# Mutating a helical minibinder against a bacterial DUF86 domain-containing protein

The starting design was a 64-residue minibinder that laid two helices across a helical face of its target, a bacterial DUF86 domain-containing protein.

Target: MTTAPKVWARLEFLVRVVRKECRHLLTTNARLFDGGLDLEQLRRLEETPDTAERVEAFVGRFGRLQDTVGDKLLPLLLALLGEKAGSAIDNLDLAERLGWIESTEDWMTMRNLRNQMVHEYVEDMQIFHEALWSGHRFVSRLTGSAENMLNEIERRNAER

Starting design: MIKEFFKAFAEADRLYKKYWKLFDGEANMKILKEVDKLEEEHGESSEAYKKISELLKEKLKEKE

Folding the sequences together gives this model.
Amino acid sequence: MTTAPKVWARLEFLVRVVRKECRHLLTTNARLFDGGLDLEQLRRLEETPDTAERVEAFVGRFGRLQDTVGDKLLPLLLALLGEKAGSAIDNLDLAERLGWIESTEDWMTMRNLRNQMVHEYVEDMQIFHEALWSGHRFVSRLTGSAENMLNEIERRNAER
Amino acid sequence: MIKEFFKAFAEADRLYKKYWKLFDGEANMKILKEVDKLEEEHGESSEAYKKISELLKEKLKEKE
Repeated sequence: MTTAPKVWARLEFLVRVVRKECRHLLTTNARLFDGGLDLEQLRRLEETPDTAERVEAFVGRFGRLQDTVGDKLLPLLLALLGEKAGSAIDNLDLAERLGWIESTEDWMTMRNLRNQMVHEYVEDMQIFHEALWSGHRFVSRLTGSAENMLNEIERRNAER
Repeated sequence: MIKEFFKAFAEADRLYKKYWKLFDGEANMKILKEVDKLEEEHGESSEAYKKISELLKEKLKEKE
């Protein structure tokens, strides 16, 4: 059992990390998608390093924010509330009941999209393209879930 | 190359998930800080994920 001062120190660090990751994901999301991203561009990634780097950054940042929020921030925030640690799915279900995420199913869909991006780049560029756009459409839900948890931490910190 | 990126990303992700399950909260926070520094130094790149994998392999061997 971690003492309350250690939990708050860890939360403060994670808040800074999550804010940085949200900013980075939103920046990359805009850079990659705002001008459109078509299948032909993806077929030429080996020849277009600037686009390839934006795809890399998007995939990395999309997956990283999911991991940081779901596997690091959420369990620690639940511990601050006195909740017992559960499985990853148990934690997501509780986050849904608390209104921090829209649904556990959406979260699992986002996880599957990241894995699909990694797999389908090698196997099927059309499916990879579809996965990137689906991930793009989830960005606001992912960052919104992160913000809900950051807001909860900020409210509790102000009440200390 | 983007193929190299996806390969490095997947390996780092696999090791990171394994590490996170095996260690307590203090160790997990230390590794998160080290990973964050590597990403600041190298960006979201094949090099960053290769270095993250090297770090995680070293830490996992210490447990064994």

On the binder's first helix, I2, F6 and F9 covered a largely hydrophobic patch around target V59, V118 and Y121. The second helix placed M29 and L32 near target F13 and L14, and paired acidic side chains with target R10, K20 and R64. All structures and shifts in binding came from computation, not experiment. Each round mutated the best design so far, called the baseline.

## F5V/D13K/E44R

Binder F5 lay against target E56, D13 paired with target R114, and loop residue E44 touched target A57 and R61. The variant was predicted to bind more loosely than the baseline and was dropped. No reliable pose emerged, but both new positive charges may have been repelled by target arginines.

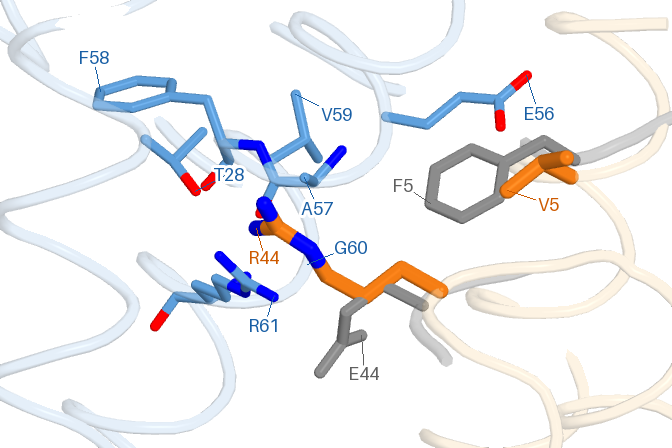
E44R and F5V overlaid on the earlier pose near target E56 and R61, with old side chains gray, new ones orange and target residues blue. Only one of the repeated predictions is pictured each time, with dashes for its possible hydrogen bonds; the text counts only contacts that most of the models share.

## F6Y/D13N/L32F

Binder F6 nestled among target V59, V118, Y121 and F128, D13 bridged to target R114, and L32 met target F13 and K72. Set against the baseline, the variant was a weaker predicted binder. Its placement was uncertain, though a hydroxyl might have suited the hydrophobic patch poorly.

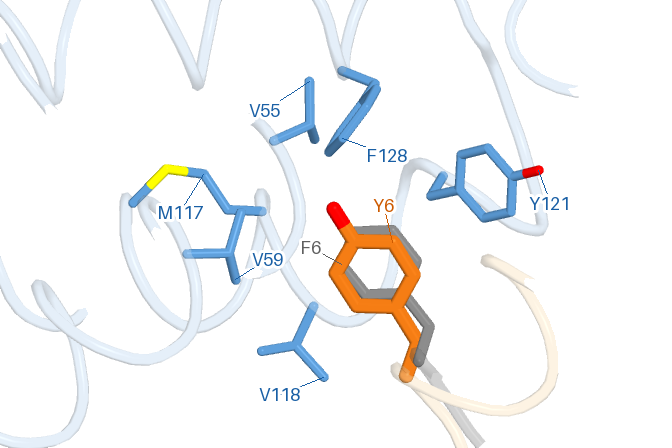
F6Y among target V59, V118, Y121 and F128.

## M1G/A10F

The binder's terminal M1 grazed target E46 and E56, and first-helix A10 grazed target V118. All told, the variant was modelled to bind no differently and was not kept. F10 settled against target V118 while M29 lost target L14, changes that perhaps cancelled.

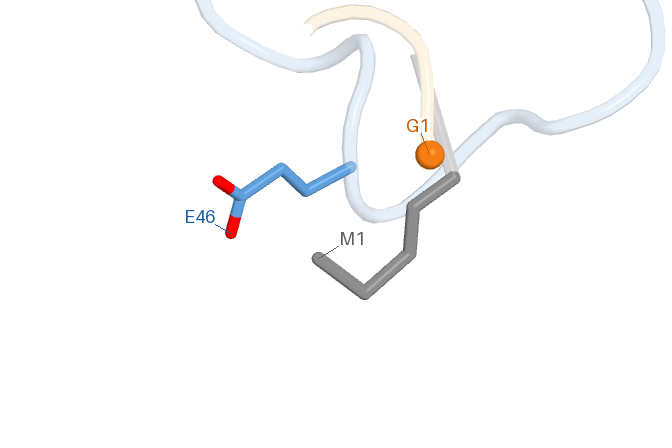
M1G beside target E46.

## K3A/F6M

Binder K3 and F6 both leaned on target Y121, with F6 also covering the surrounding patch. With both mutations in place, predicted binding stayed level, and the baseline stood. There was no dependable pose to explain this.

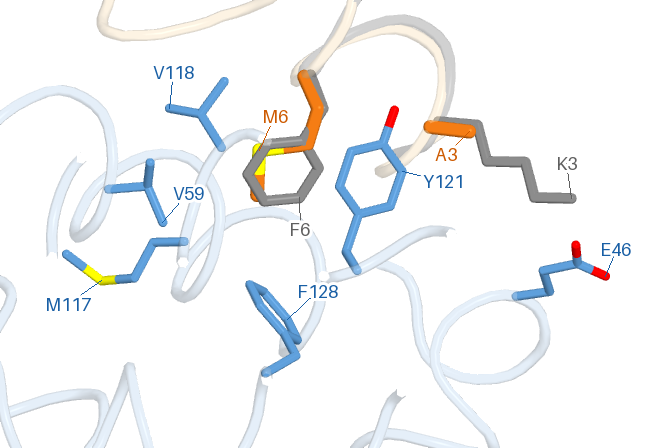
F6M and K3A near target V59, V118 and Y121.

## F5W/F9Y/M29Q

Binder F5 touched target E56, F9 covered target G60, R114 and V118, and M29 met target R10 and L14. In silico, the mutations lowered affinity and were discarded. The binding geometry was unresolved, leaving the cause open.

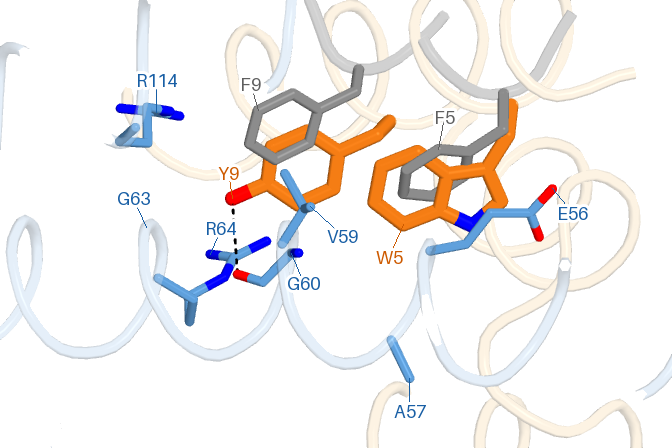
F9Y and F5W near target E56, G60 and R114.

## Y16N/K18E/E39L

On the first helix, Y16 hydrogen-bonded to target K72 and K18 had no lasting partner on the target. On the second, E39 formed a salt bridge with target R64. The variant was predicted to bind far more tightly and became the baseline.

N16 only brushed target K72, and E18 stayed out of contact. L39 still rested on target R64, which gained a hydrogen bond from Y49 on the binder's third helix. Leucine may have suited the arginine's hydrocarbon stem while freeing its tip, although no mutation was tested alone.

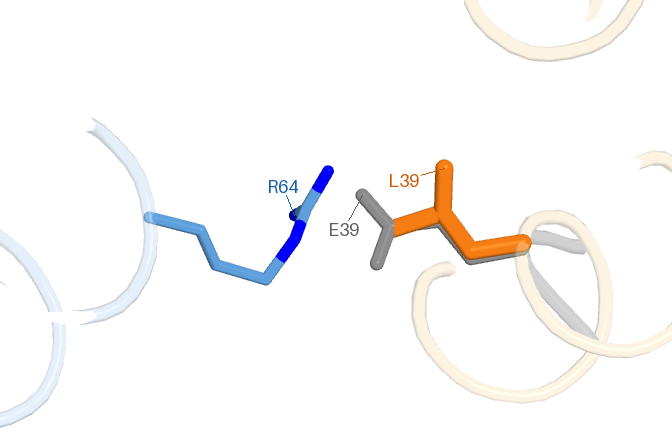
E39L beside target R64.

## F6W/L32P/D36R

Binder F6 occupied the hydrophobic patch, L32 met target F13 and K72, and second-helix D36 paired with target K20. Compared with the baseline, this was a far weaker predicted binder, and it had no trustworthy pose. Each mutation was a plausible cause: tryptophan adds bulk, proline disrupts helices, and arginine repels lysine.

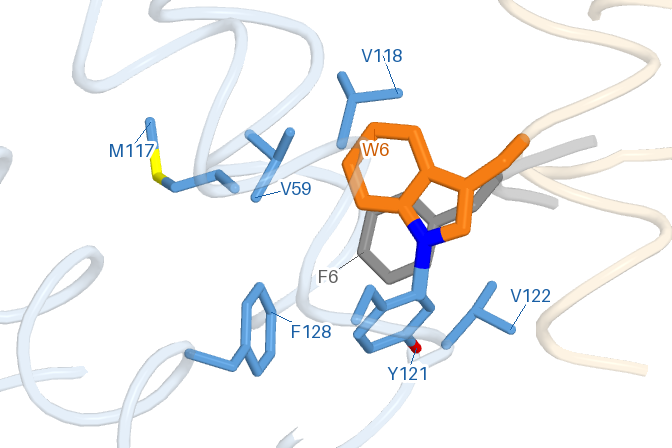
F6W among target V59, V118, Y121 and F128.

## F6L/L32M

Binder F6 contacted target V59, V118, Y121 and F128, while L32 reached target F13 and K72. Overall, the variant was computed to bind more strongly, and both mutations were carried forward.

L6 retained target V118 and Y121. M32 added target L14 and V17, and M29 gained target F13. Methionine's longer, flexible chain probably fitted this second hydrophobic patch, though its contribution could not be separated from that of L6.

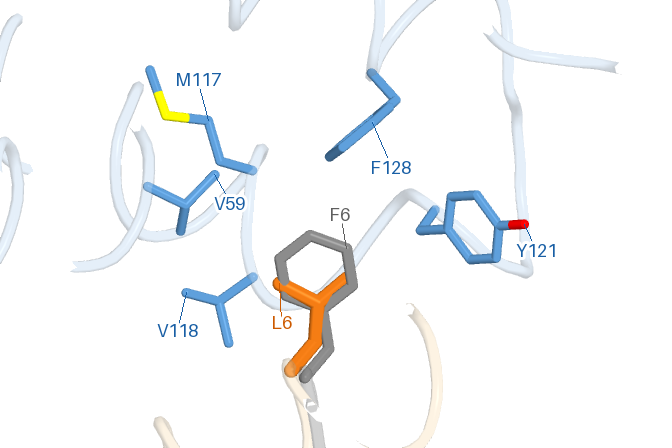
F6L near target V59, V118 and Y121.

## D13T/N28Q

Binder D13 paired with target R114 but also sat near the like-charged target D67. Second-helix N28 made no persistent contact. With these mutations in place, predicted binding rose, and the variant became the baseline.

T13 only skimmed both target residues, while Q28 hydrogen-bonded to target R10. The new bond or relief of repulsion may have helped. Removing the acid was no guarantee, since the variants carrying D13K and D13N had fared worse.

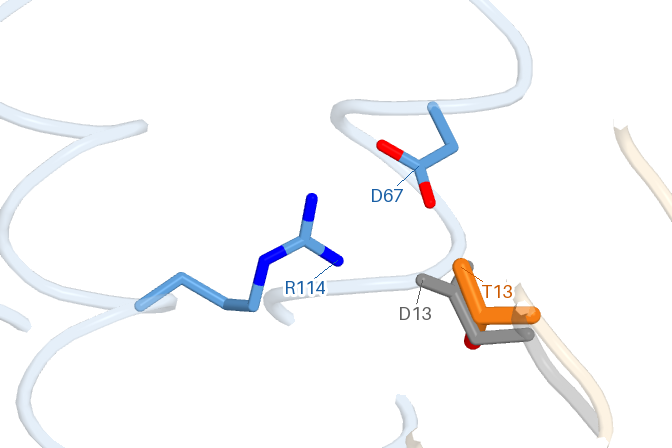
D13T near target D67 and R114.

## M1H/M29H/E40Q

Binder M1 grazed target E56, M29 lay on target R10 and F13, and second-helix E40 paired with target K20. In silico, affinity fell sharply. H1 remained peripheral, H29 kept only target F13, and Q40 scarcely reached target K20. The lost packing and salt bridge were the likely costs.

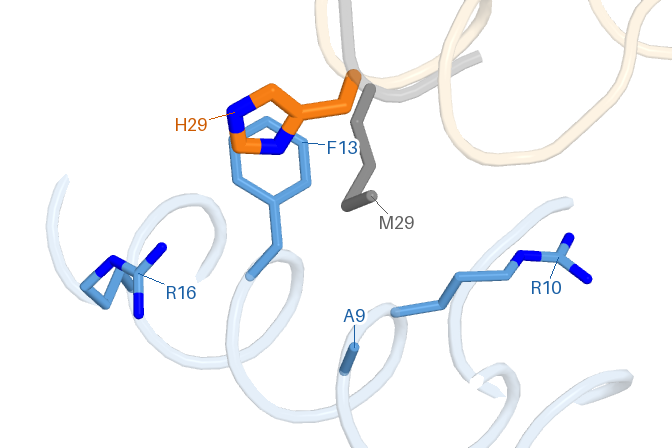
M29H beside target R10 and F13.

## N16Y/M32F/D36L

Binder N16 brushed target K72, M32 spanned target F13, L14, V17 and K72, and D36 bridged to target K20. Predicted binding was on par with the baseline, which was retained.

Y16 rested on target K72, F32 kept methionine's partners, and L36 met target F13 and V17. The added packing was perhaps offset by the loss of polar bonds to target R10, K20 and R61.

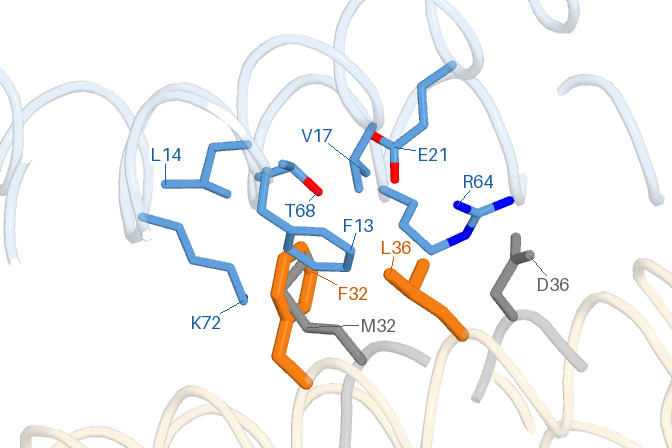
M32F and D36L near target F13, L14, V17 and K72.

## F5L/L6A

Binder F5 lay against target E56 and V59, and L6 against target V118 and Y121. Relative to the baseline, the variant was a much weaker binder in the prediction. It could not be placed reliably, but shrinking two adjacent side chains may have left the patch underfilled.

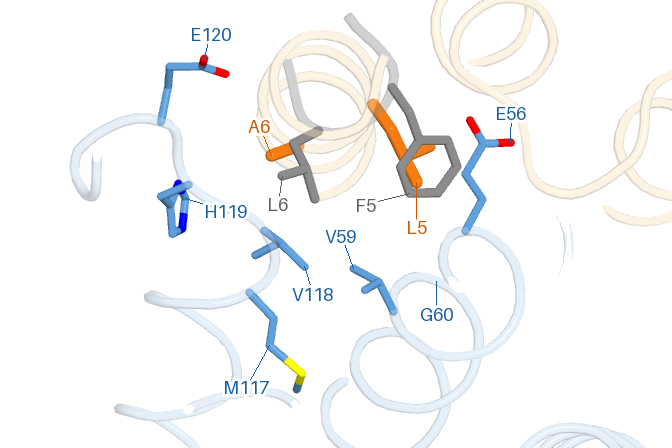
L6A and F5L near target E56, V59 and V118.

## K17A/F23A/D36W

First-helix K17 sat near like-charged target R114, loop residue F23 had no stable target contact, and D36 paired with target K20. Taken together, the mutations strengthened modelled binding and were adopted.

Neither alanine engaged the target, while W36 lay against target K20. Packing along the lysine may have compensated for the salt bridge, and removing K17 probably eased repulsion.

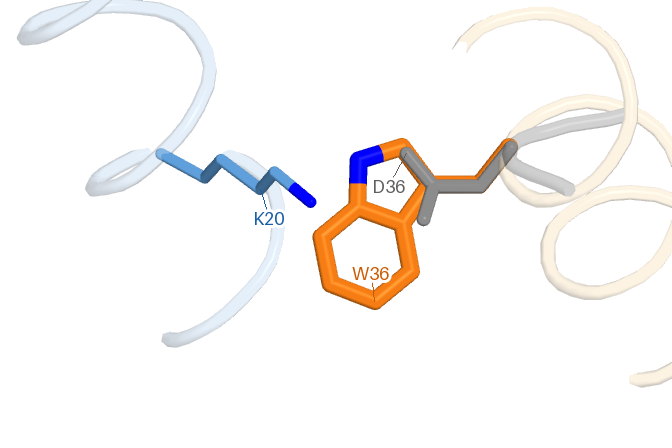
D36W beside target K20.

## L6F/F9Y/W36T

Binder L6 touched target V59, V118 and Y121, F9 spanned target V59, G60, G63, R114 and V118, and W36 covered target K20. With the three mutations in place, predicted binding fell.

F6 regained target F128, and Y9 hydrogen-bonded to target R114 but lost target V59 and G63. T36 left the interface, and I2 lost target L45. The lost packing apparently outweighed the gains.

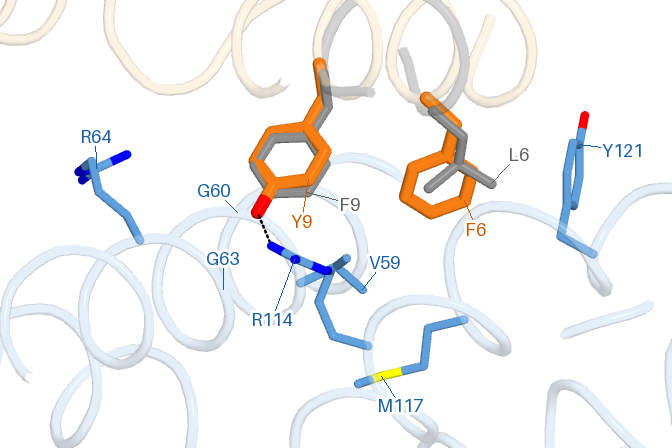
F9Y and L6F near target V59, R114 and Y121.

## F9Y/E44D

Binder F9 again spanned the patch, while E44 rested on target A57, G60 and R61 and bridged to target R61 and R64. In silico, affinity was essentially unaltered, so the baseline stood.

Y9 again traded packing for a hydrogen bond to target R114, and D44 kept both salt bridges. Tyrosine thus seemed tolerable, pointing to L6F or W36T as the previous round's liability.

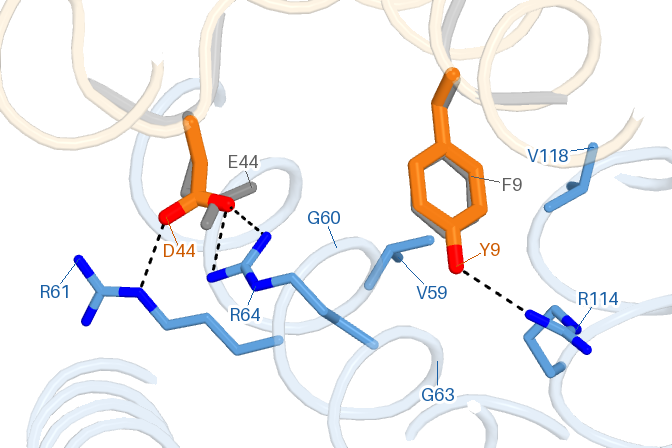
F9Y and E44D near target R61, R64 and R114.

## L6E/Q28M

Binder L6 sat among target V59, V118 and Y121, and Q28 hydrogen-bonded to target R10. The variant was expected to bind far more loosely than the baseline. No credible pose was found, but burying a charge is usually costly, and methionine is a poor hydrogen-bonding substitute for glutamine.

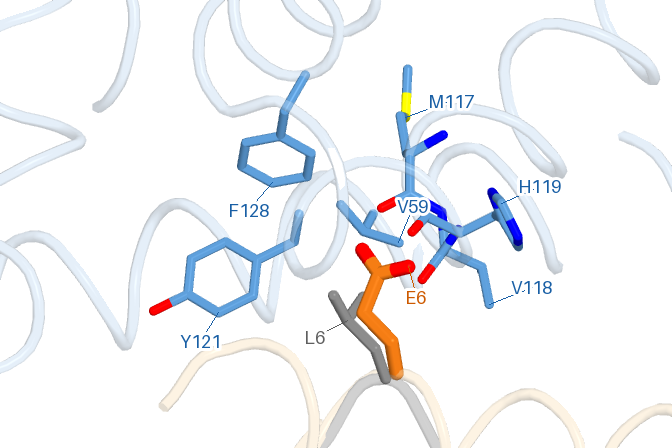
L6E overlaid on the earlier pose near target V59, V118 and Y121.

## F6L/D13T/Y16N/K17A/K18E/F23A/N28Q/L32M/D36W/E39L

The best design emerged from the K17A/F23A/D36W round. It had a confidently modelled interface and was predicted to bind far more strongly than the start.

Final design: MIKEFLKAFAEATRLNAEYWKLADGEAQMKIMKEVWKLLEEHGESSEAYKKISELLKEKLKEKE

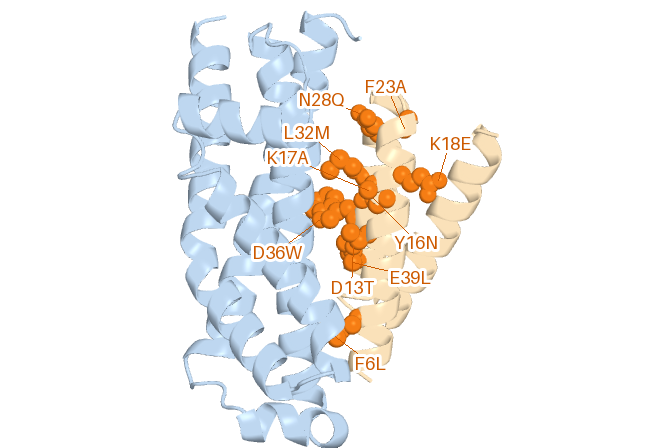
The final complex, with the target pale blue, the binder pale orange and mutated side chains as orange spheres.

Because mutations always came in groups, preferences at single positions remained inferences. The predictions favored hydrophobic I2, F5, L6 and F9 over the patch around target V59, V118 and Y121. On the second helix, they favored M29 and M32 around target F13, with W36 and L39 lying against target K20 and R64. Polar partners for the target's basic residues completed the interface: binder Q28 for R10, E40 for K20, an acid at position 44 for R61 and R64, and Y49 for R64.

The predictions disfavored variants with a tiny, charged or very bulky residue at position 6, proline in the second helix, polar replacements for M29, or positive charges facing the target's arginines and lysines.